# Design review: a minibinder for the ribonuclease P protein

This site asks a binder to cover exposed aromatic and aliphatic side chains on a β-sheet while also accommodating the backbone polar groups, arginines and lysines around them. The target is the protein component of ribonuclease P from Paenibacillaceae, and the binder is a helical minibinder of 78 residues. All structures and outcomes here come from computed predictions, not measurements.

Target sequence: MHRKLRLRKREDFNVVYRYGRSFANSQFVVYWRKRSQRGTFRMGVSASSKLGGAVVRNRLRRMVKEIIRLNAVKLLEDTDLILIVRKPALSLPYKEMEGSILHVLRKAGLLKGSNPNSVNGTPAYQRGNHSNNRSGKKGK

Starting binder: MKTYDEIYLEFFSSDRFKPYADIAERQFRSFKETGGIESDIKNKKEVKMLASIMLDTVEAITGESTDEDLKEFEALLN

In silico complex, binder last:
Amino acid sequence: MHRKLRLRKREDFNVVYRYGRSFANSQFVVYWRKRSQRGTFRMGVSASSKLGGAVVRNRLRRMVKEIIRLNAVKLLEDTDLILIVRKPALSLPYKEMEGSILHVLRKAGLLKGSNPNSVNGTPAYQRGNHSNNRSGKKGK
Amino acid sequence: MKTYDEIYLEFFSSDRFKPYADIAERQFRSFKETGGIESDIKNKKEVKMLASIMLDTVEAITGESTDEDLKEFEALLN
């Protein structure tokens, strides 16, 4: 992932956690915050030690970063985001992991031109928004 | 006596989680705004799910396991 697209400092992660919004599906939690400073999105990936040893966690981070890099043109600008890998993501092959990441980002309203269902950050109205409760709320 | 909302918010504002209490409150509010949870949590499954997501966040921040914290939270729901 290009250096300018990465959250690097602990302080930058902390700002997103404390002042941002969040959503989750079974495999990922996403935190995000709109920046006042213009620019491309920035992202970070977190994988806790319960997911495995350092080799496993680094492989997961690389896979997530690669998926984001390949879909970068779809992501909203001026946004910092963090993806937290949940344990059910361990069993996913690459294509299913990509699908799950795109799903959580779409529901969070972080994809350009996405149709907001229930998680556009600022829901325009209430109908149909509950369909993602079951697919994204409970970790396995 | 206590609602599931109160159990969740009190758990994450305890001394153990005080440094993250504001994050837990924002997550709670963010999920209500997006329709991820109802205005009042109506069942144990929903509040357990929300707690597990917050504990995954604490693990991401600290690097420390929260498996025992999840068990403790579940015991409050008995």

Substitutions are always in the binder. Each mutant is compared with the baseline, the best design so far, which is initially the starting binder.

1. With T34D and I61Q together, predicted binding gets much worse. Binder Thr34 only grazes target Arg21 and Pro123, and aspartate makes no lasting contact. Gln61 lies against target Tyr17 as isoleucine does, but is probably a poorer, more polar partner for the ring. Neither substitution can be blamed alone.

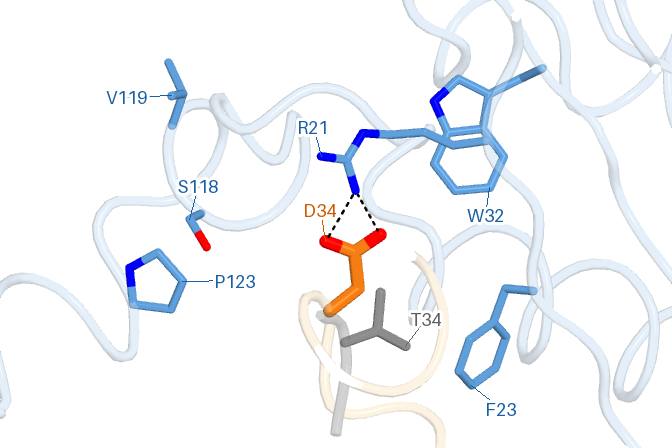
T34D near target Arg21, Phe23 and Pro123, with the old side chain gray, the new one orange and target residues blue. Each close-up shows one of several predicted models, with close polar atoms joined by dashes; the discussion ignores those that don't recur across predictions.

2. The F31Q change seems to do essentially nothing to predicted binding. Binder Phe31 has no stable target contact, whereas glutamine, in a shifted pose, meets target Phe23 and hydrogen-bonds to the Ala24 backbone. These contacts bring no net gain, and the baseline stays.

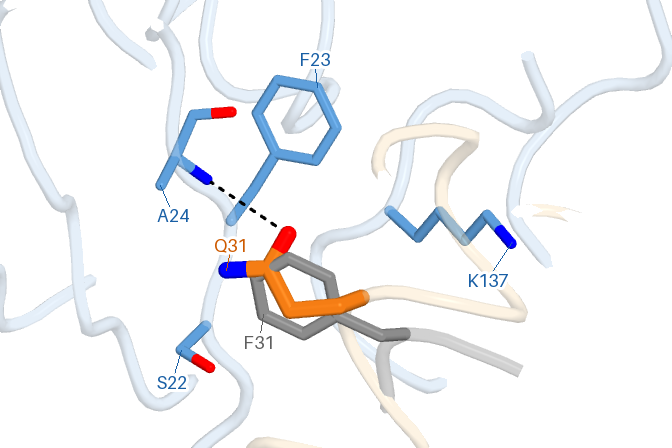
F31Q beside target Ser22, Phe23 and Ala24.

3. If I53A is engineered into this binder, the target is expected to find it a much looser partner. Binder Ile53, on helix 3, covers target Ala24 and Val29 on the sheet, and the mutant cannot be placed reliably. Alanine is probably too short to fill this hydrophobic patch.

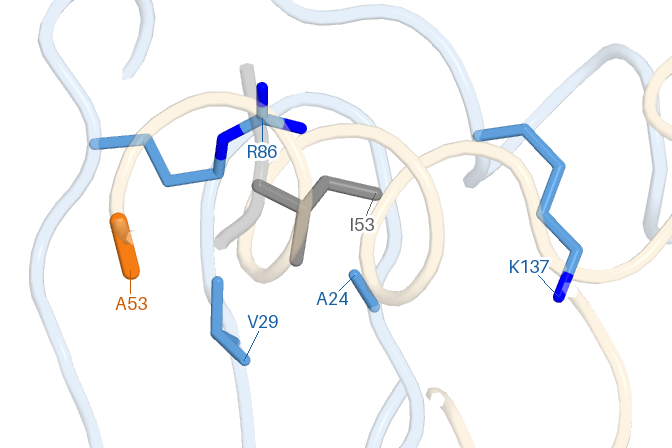
I53A laid onto the baseline pose, near target Ala24, Val29 and Arg86.

4. When it comes to E59Y, modelled binding gets worse. Binder Glu59, on helix 3, forms a salt bridge with target Lys50 and a hydrogen bond with Ser48. Tyrosine instead leans on target Ser48 and Ser49 in a shifted pose, hydrogen-bonding to the latter, which apparently does not replace the charge pair.

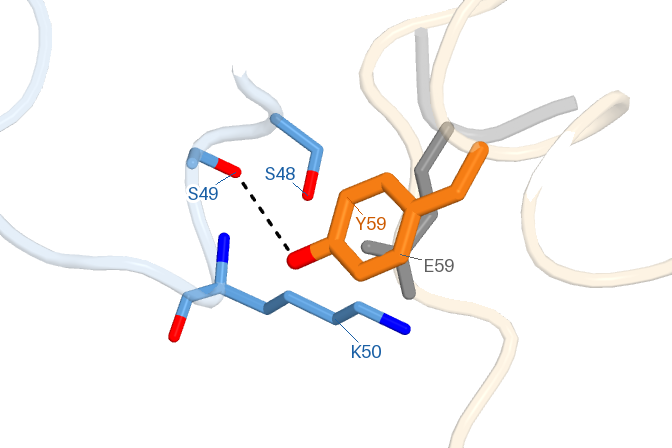
E59Y beside target Ser48, Ser49 and Lys50.

5. The I23T change seems to hurt predicted binding. Binder Ile23, on helix 2, rests against target Tyr17 and Arg18. Threonine contacts target Tyr17 and Tyr31 and hydrogen-bonds to the Tyr17 backbone, but the pose moves and binder Pro19 loses its backbone bond to target Arg18. Nonpolar bulk may matter more here than an added hydroxyl.

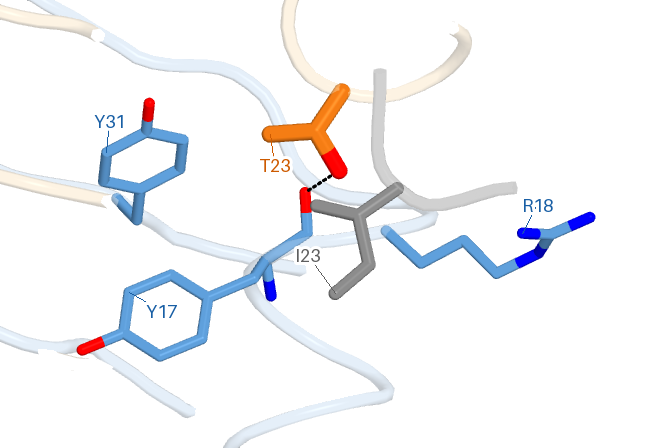
I23T among target Tyr17, Arg18 and Tyr31.

6. If Q27S is built in, the target is predicted to find the binder a tighter partner. Binder Gln27, on helix 2, only brushes target Ser22 and Tyr31, while serine hydrogen-bonds to Ser22. The pose adjusts and binder Thr34 reaches target Phe23, suggesting that the shorter side chain lets the helix settle against the strand. Q27S enters the baseline.

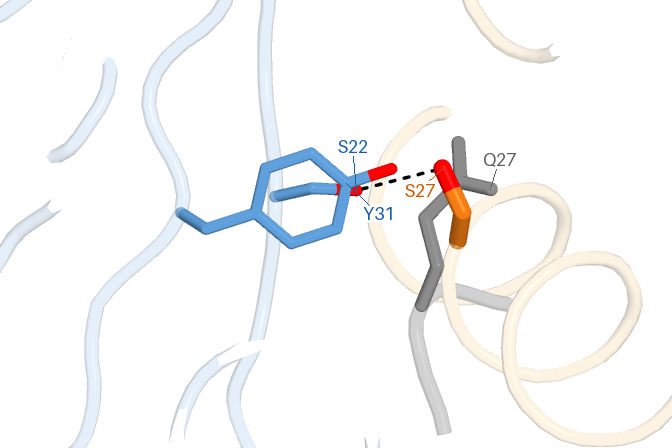
Q27S beside target Ser22 and Tyr31.

7. With E59V and D67L, computed binding gets much worse. In the baseline, binder Glu59 pairs with target Lys50 and bonds to Ser48, while binder Asp67, on helix 4, lies just within reach of that lysine. The mutant has no dependable pose. Removing acids beside a positive charge is a plausible cause, though their shares are unknown.

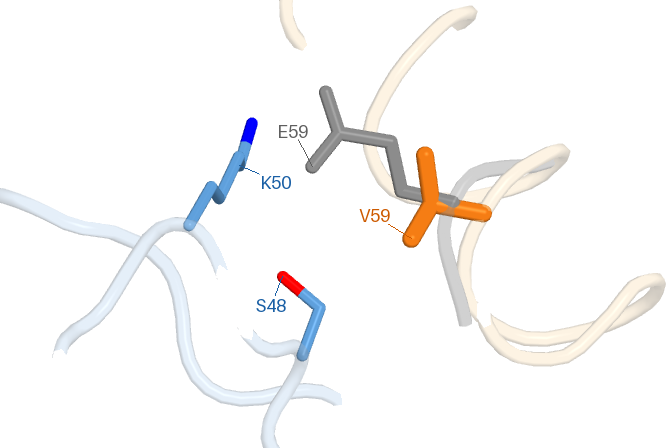
E59V near target Ser48 and Lys50.

8. The G35Q change seems to hurt modelled binding. Binder Gly35, in a loop, skims target Phe23, and glutamine finds no steady partner. Binder Ser30 loses contact with target Arg21, although binder Ile53 gains target Arg86. The loop may need glycine's backbone freedom.

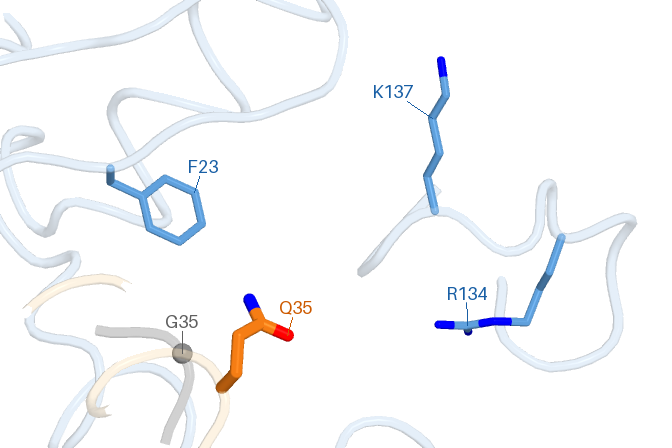
G35Q with target Phe23, Arg134 and Lys137.

9. If F31Q and T34L are introduced together, the binder is predicted to become a tighter partner. Gln31 keeps phenylalanine's current contact with target Phe23 and adds Ala24, including a backbone hydrogen bond. Leu34 extends threonine's contact with target Phe23 to Trp32, a natural setting for a hydrophobic side chain. Binder Ser30 now hydrogen-bonds to target Arg21, while binder Asp22 loses its salt bridge to target Arg18. Since F31Q alone is neutral on the starting binder, the gain may come from leucine or from the combination. Both are carried forward.

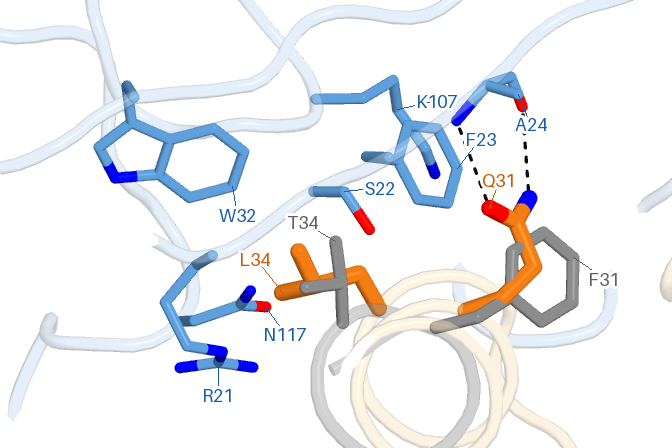
F31Q and T34L with target Phe23, Ala24 and Trp32.

10. When it comes to R26I with E59Y, predicted binding gets much worse. Binder Arg26, on helix 2, hydrogen-bonds to the target Arg18 backbone, which isoleucine's side chain cannot do. Tyr59 exchanges glutamate's contacts with target Ser48 and Lys50 for Arg61. The pose shifts and binder Ser27 and Ser30 lose their hydrogen bonds to the target, so both helices are disturbed.

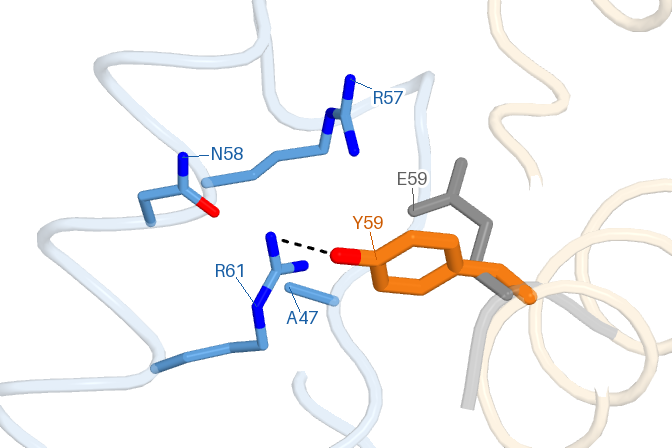
E59Y near target Ala47, Asn58 and Arg61, with the old binder laid onto the new pose.

11. The L34F and I61R changes seem to hurt predicted binding badly. Phe34 retains leucine's aromatic partners and adds target Arg21 and Ala108. Arg61 stays on target Tyr17 and bonds to Asn14, while binder Ser30 loses its bond to target Arg21. The contacts do not readily explain so large a drop, though excess bulk or a positive charge facing a basic protein could contribute.

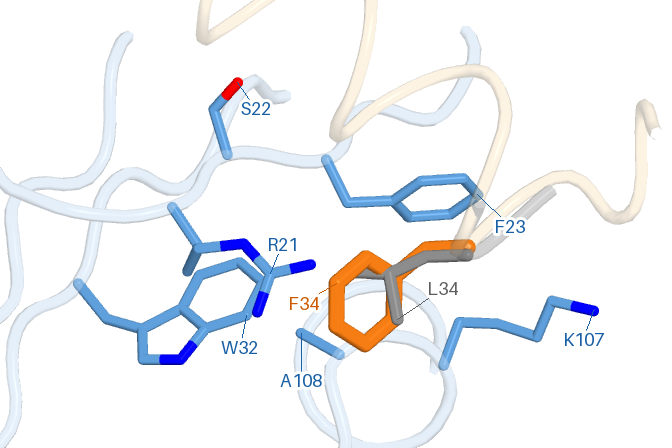
L34F near target Arg21, Phe23, Trp32 and Ala108, with the old binder laid onto the new pose.

12. If S27K is engineered in, the target is expected to find the binder a much looser partner. Serine's hydrogen bond to target Ser22 disappears, and lysine lies against target Tyr17 in a different pose. A long, positive side chain probably does not fit the original arrangement.

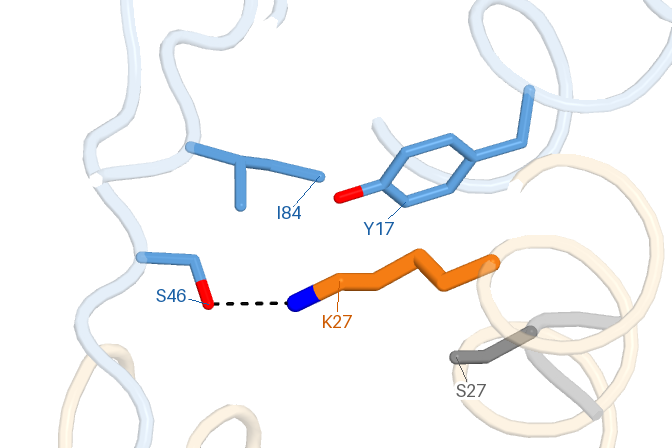
S27K with target Tyr17, Ser46 and Ile84, with the old binder laid onto the new pose.

13. With S27R and M54F, modelled binding gets much worse. Arg27 keeps the bond to target Ser22 and adds contact with Tyr31, while Phe54 loses methionine's marginal contact with that tyrosine. Binder Ala60 also comes off target Ile84. Crowding at binder position 27 is plausible, but M54F may contribute too.

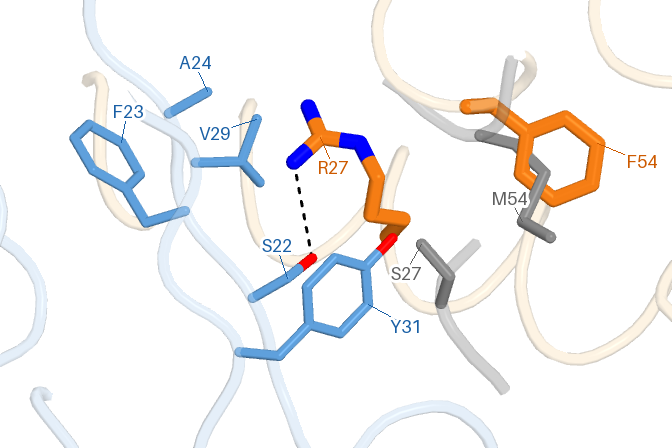
S27R and M54F with target Ser22, Val29 and Tyr31.

14. The R26Y change seems to hurt computed binding severely. Binder Arg26 donates a hydrogen bond to the target Arg18 backbone, and with tyrosine no trustworthy pose emerges. A rigid ring may be unable to reproduce arginine's flexible reach to the end of that target helix.

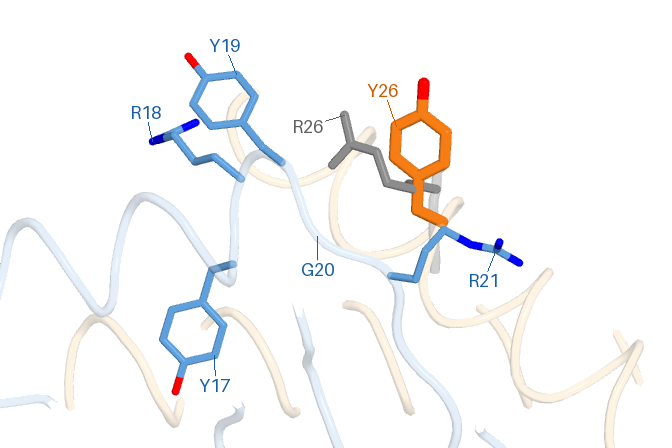
R26Y laid onto the baseline pose, near target Arg18, Tyr19 and Gly20.

15. If S27N is introduced, the binder is predicted to become a looser partner. Asparagine preserves the hydrogen bond to target Ser22 and adds one to Tyr31, but binder Ile23 loses contact with that ring. Even a modest increase in size appears to cost more than the extra bond returns.

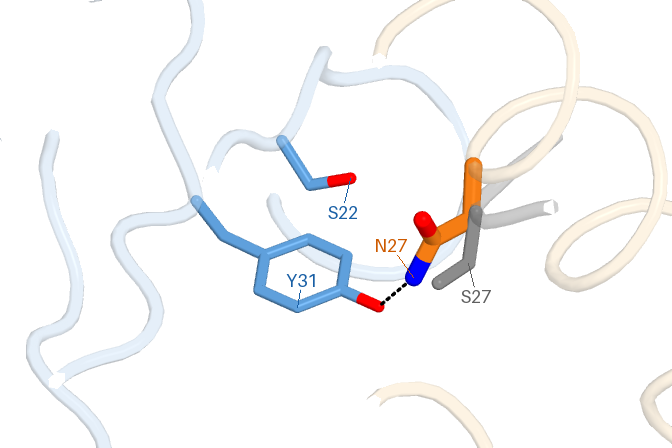
S27N beside target Ser22 and Tyr31.

16. When it comes to I53L with A60G, predicted binding gets much worse. Leu53 still covers target Ala24 and Val29, while Gly60 trades alanine's contact with target Ile84 for a backbone bond to Ser46. Binder Ser30 loses its bond to target Arg21, and binder Gln31 no longer rests on target Ala24. Altered branching, the missing methyl group or glycine's poor helix propensity could each matter.

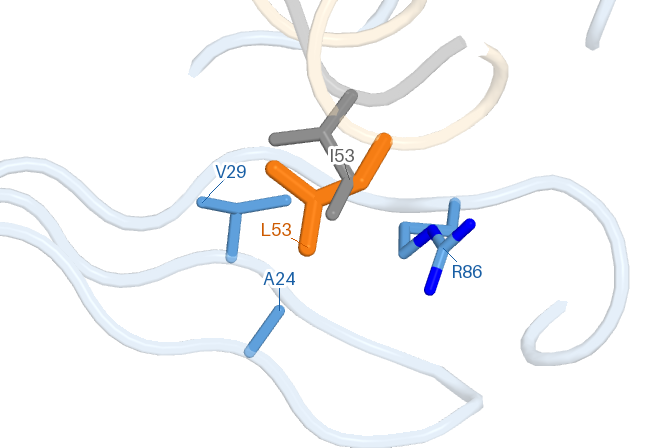
I53L with target Ala24, Val29 and Arg86.

17. The F28L change seems to help predicted binding. Neither side chain at this helix 2 position makes sustained contact with the target, but binder Ile53 gains contact with target Arg86. The effect is presumably indirect, perhaps through repacking within the binder. F28L joins the baseline.

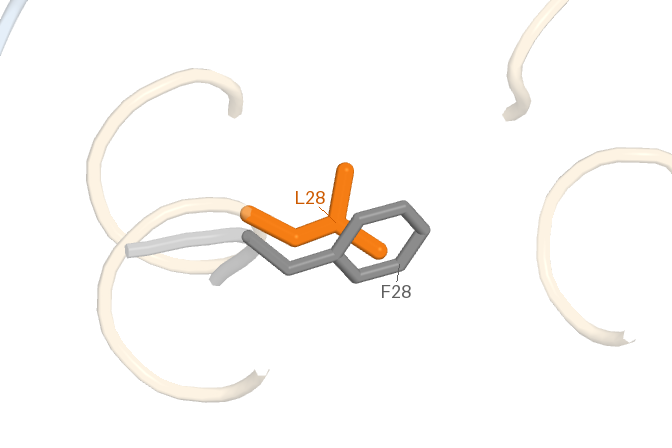
F28L, with no target residue close enough to be drawn.

18. If D56Q is engineered into this binder, the target is expected to find it a looser partner. Binder Asp56, on helix 3, forms salt bridges with target Lys50 and Arg86. Glutamine instead touches target Ser48 and Ile84 and bonds to the Val85 backbone. Among other rearrangements, binder Ser52 loses its bond to target Arg86. Neutral contacts apparently cannot replace an acid between these basic residues.

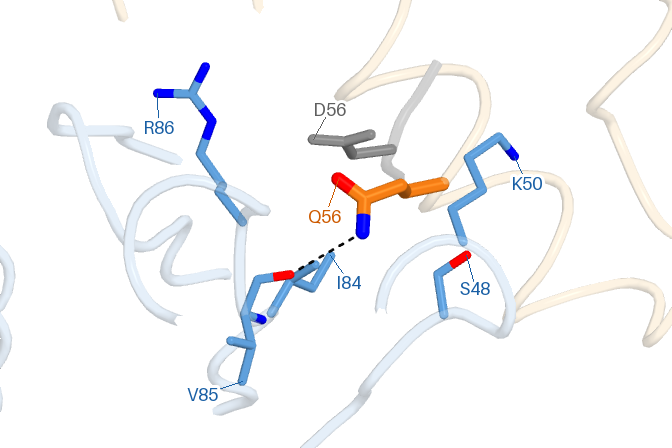
D56Q among target Ser48, Lys50, Ile84, Val85 and Arg86.

The best design is mutant 17, which carries Q27S, F28L, F31Q and T34L. It is predicted to bind far better than the starting binder, with a confidently modelled interface.

Final binder: MKTYDEIYLEFFSSDRFKPYADIAERSLRSQKELGGIESDIKNKKEVKMLASIMLDTVEAITGESTDEDLKEFEALLN

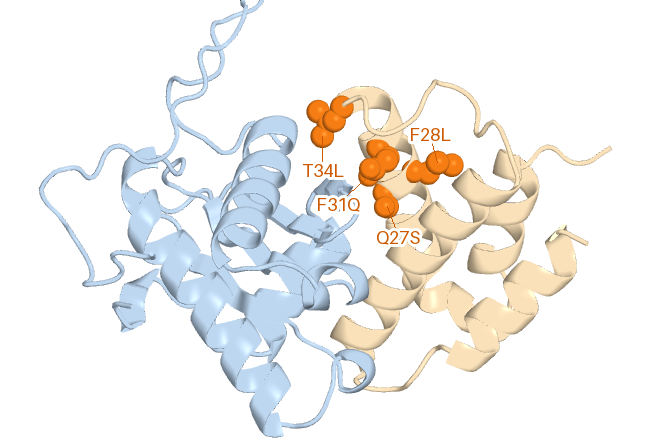
The final complex, with the target pale blue, the binder pale orange and side chains that differ from the start as orange spheres.

The predictions favor a binder that lays compact, largely nonpolar side chains across the target's sheet and neighboring helix. Binder Ile53 covers target Ala24 and Val29, binder Ile23 and Ile61 meet target Tyr17, and binder Ala60 meets target Ile84, although positions 60 and 61 are varied only in pairs. Binder Thr57, never varied, sits among target Tyr17, Tyr31 and Ile84. Beside this patch, the predictions favor acids: binder Asp56 for target Lys50 and Arg86, and binder Glu59 for target Lys50 and Ser48.

Along binder helix 2, they favor a small hydrogen-bonding residue, Ser27, facing target Ser22, and the combination of Gln31 and Leu34 over target Phe23, Ala24 and Trp32. Binder Arg26, Leu28 and the loop residue Gly35 are also preferred, though none is a steady contact in the final model. The changes to avoid are enlarging binder position 27, shrinking 53, making 23 polar and neutralizing 56 or 59, even where the replacement offers a new hydrogen bond.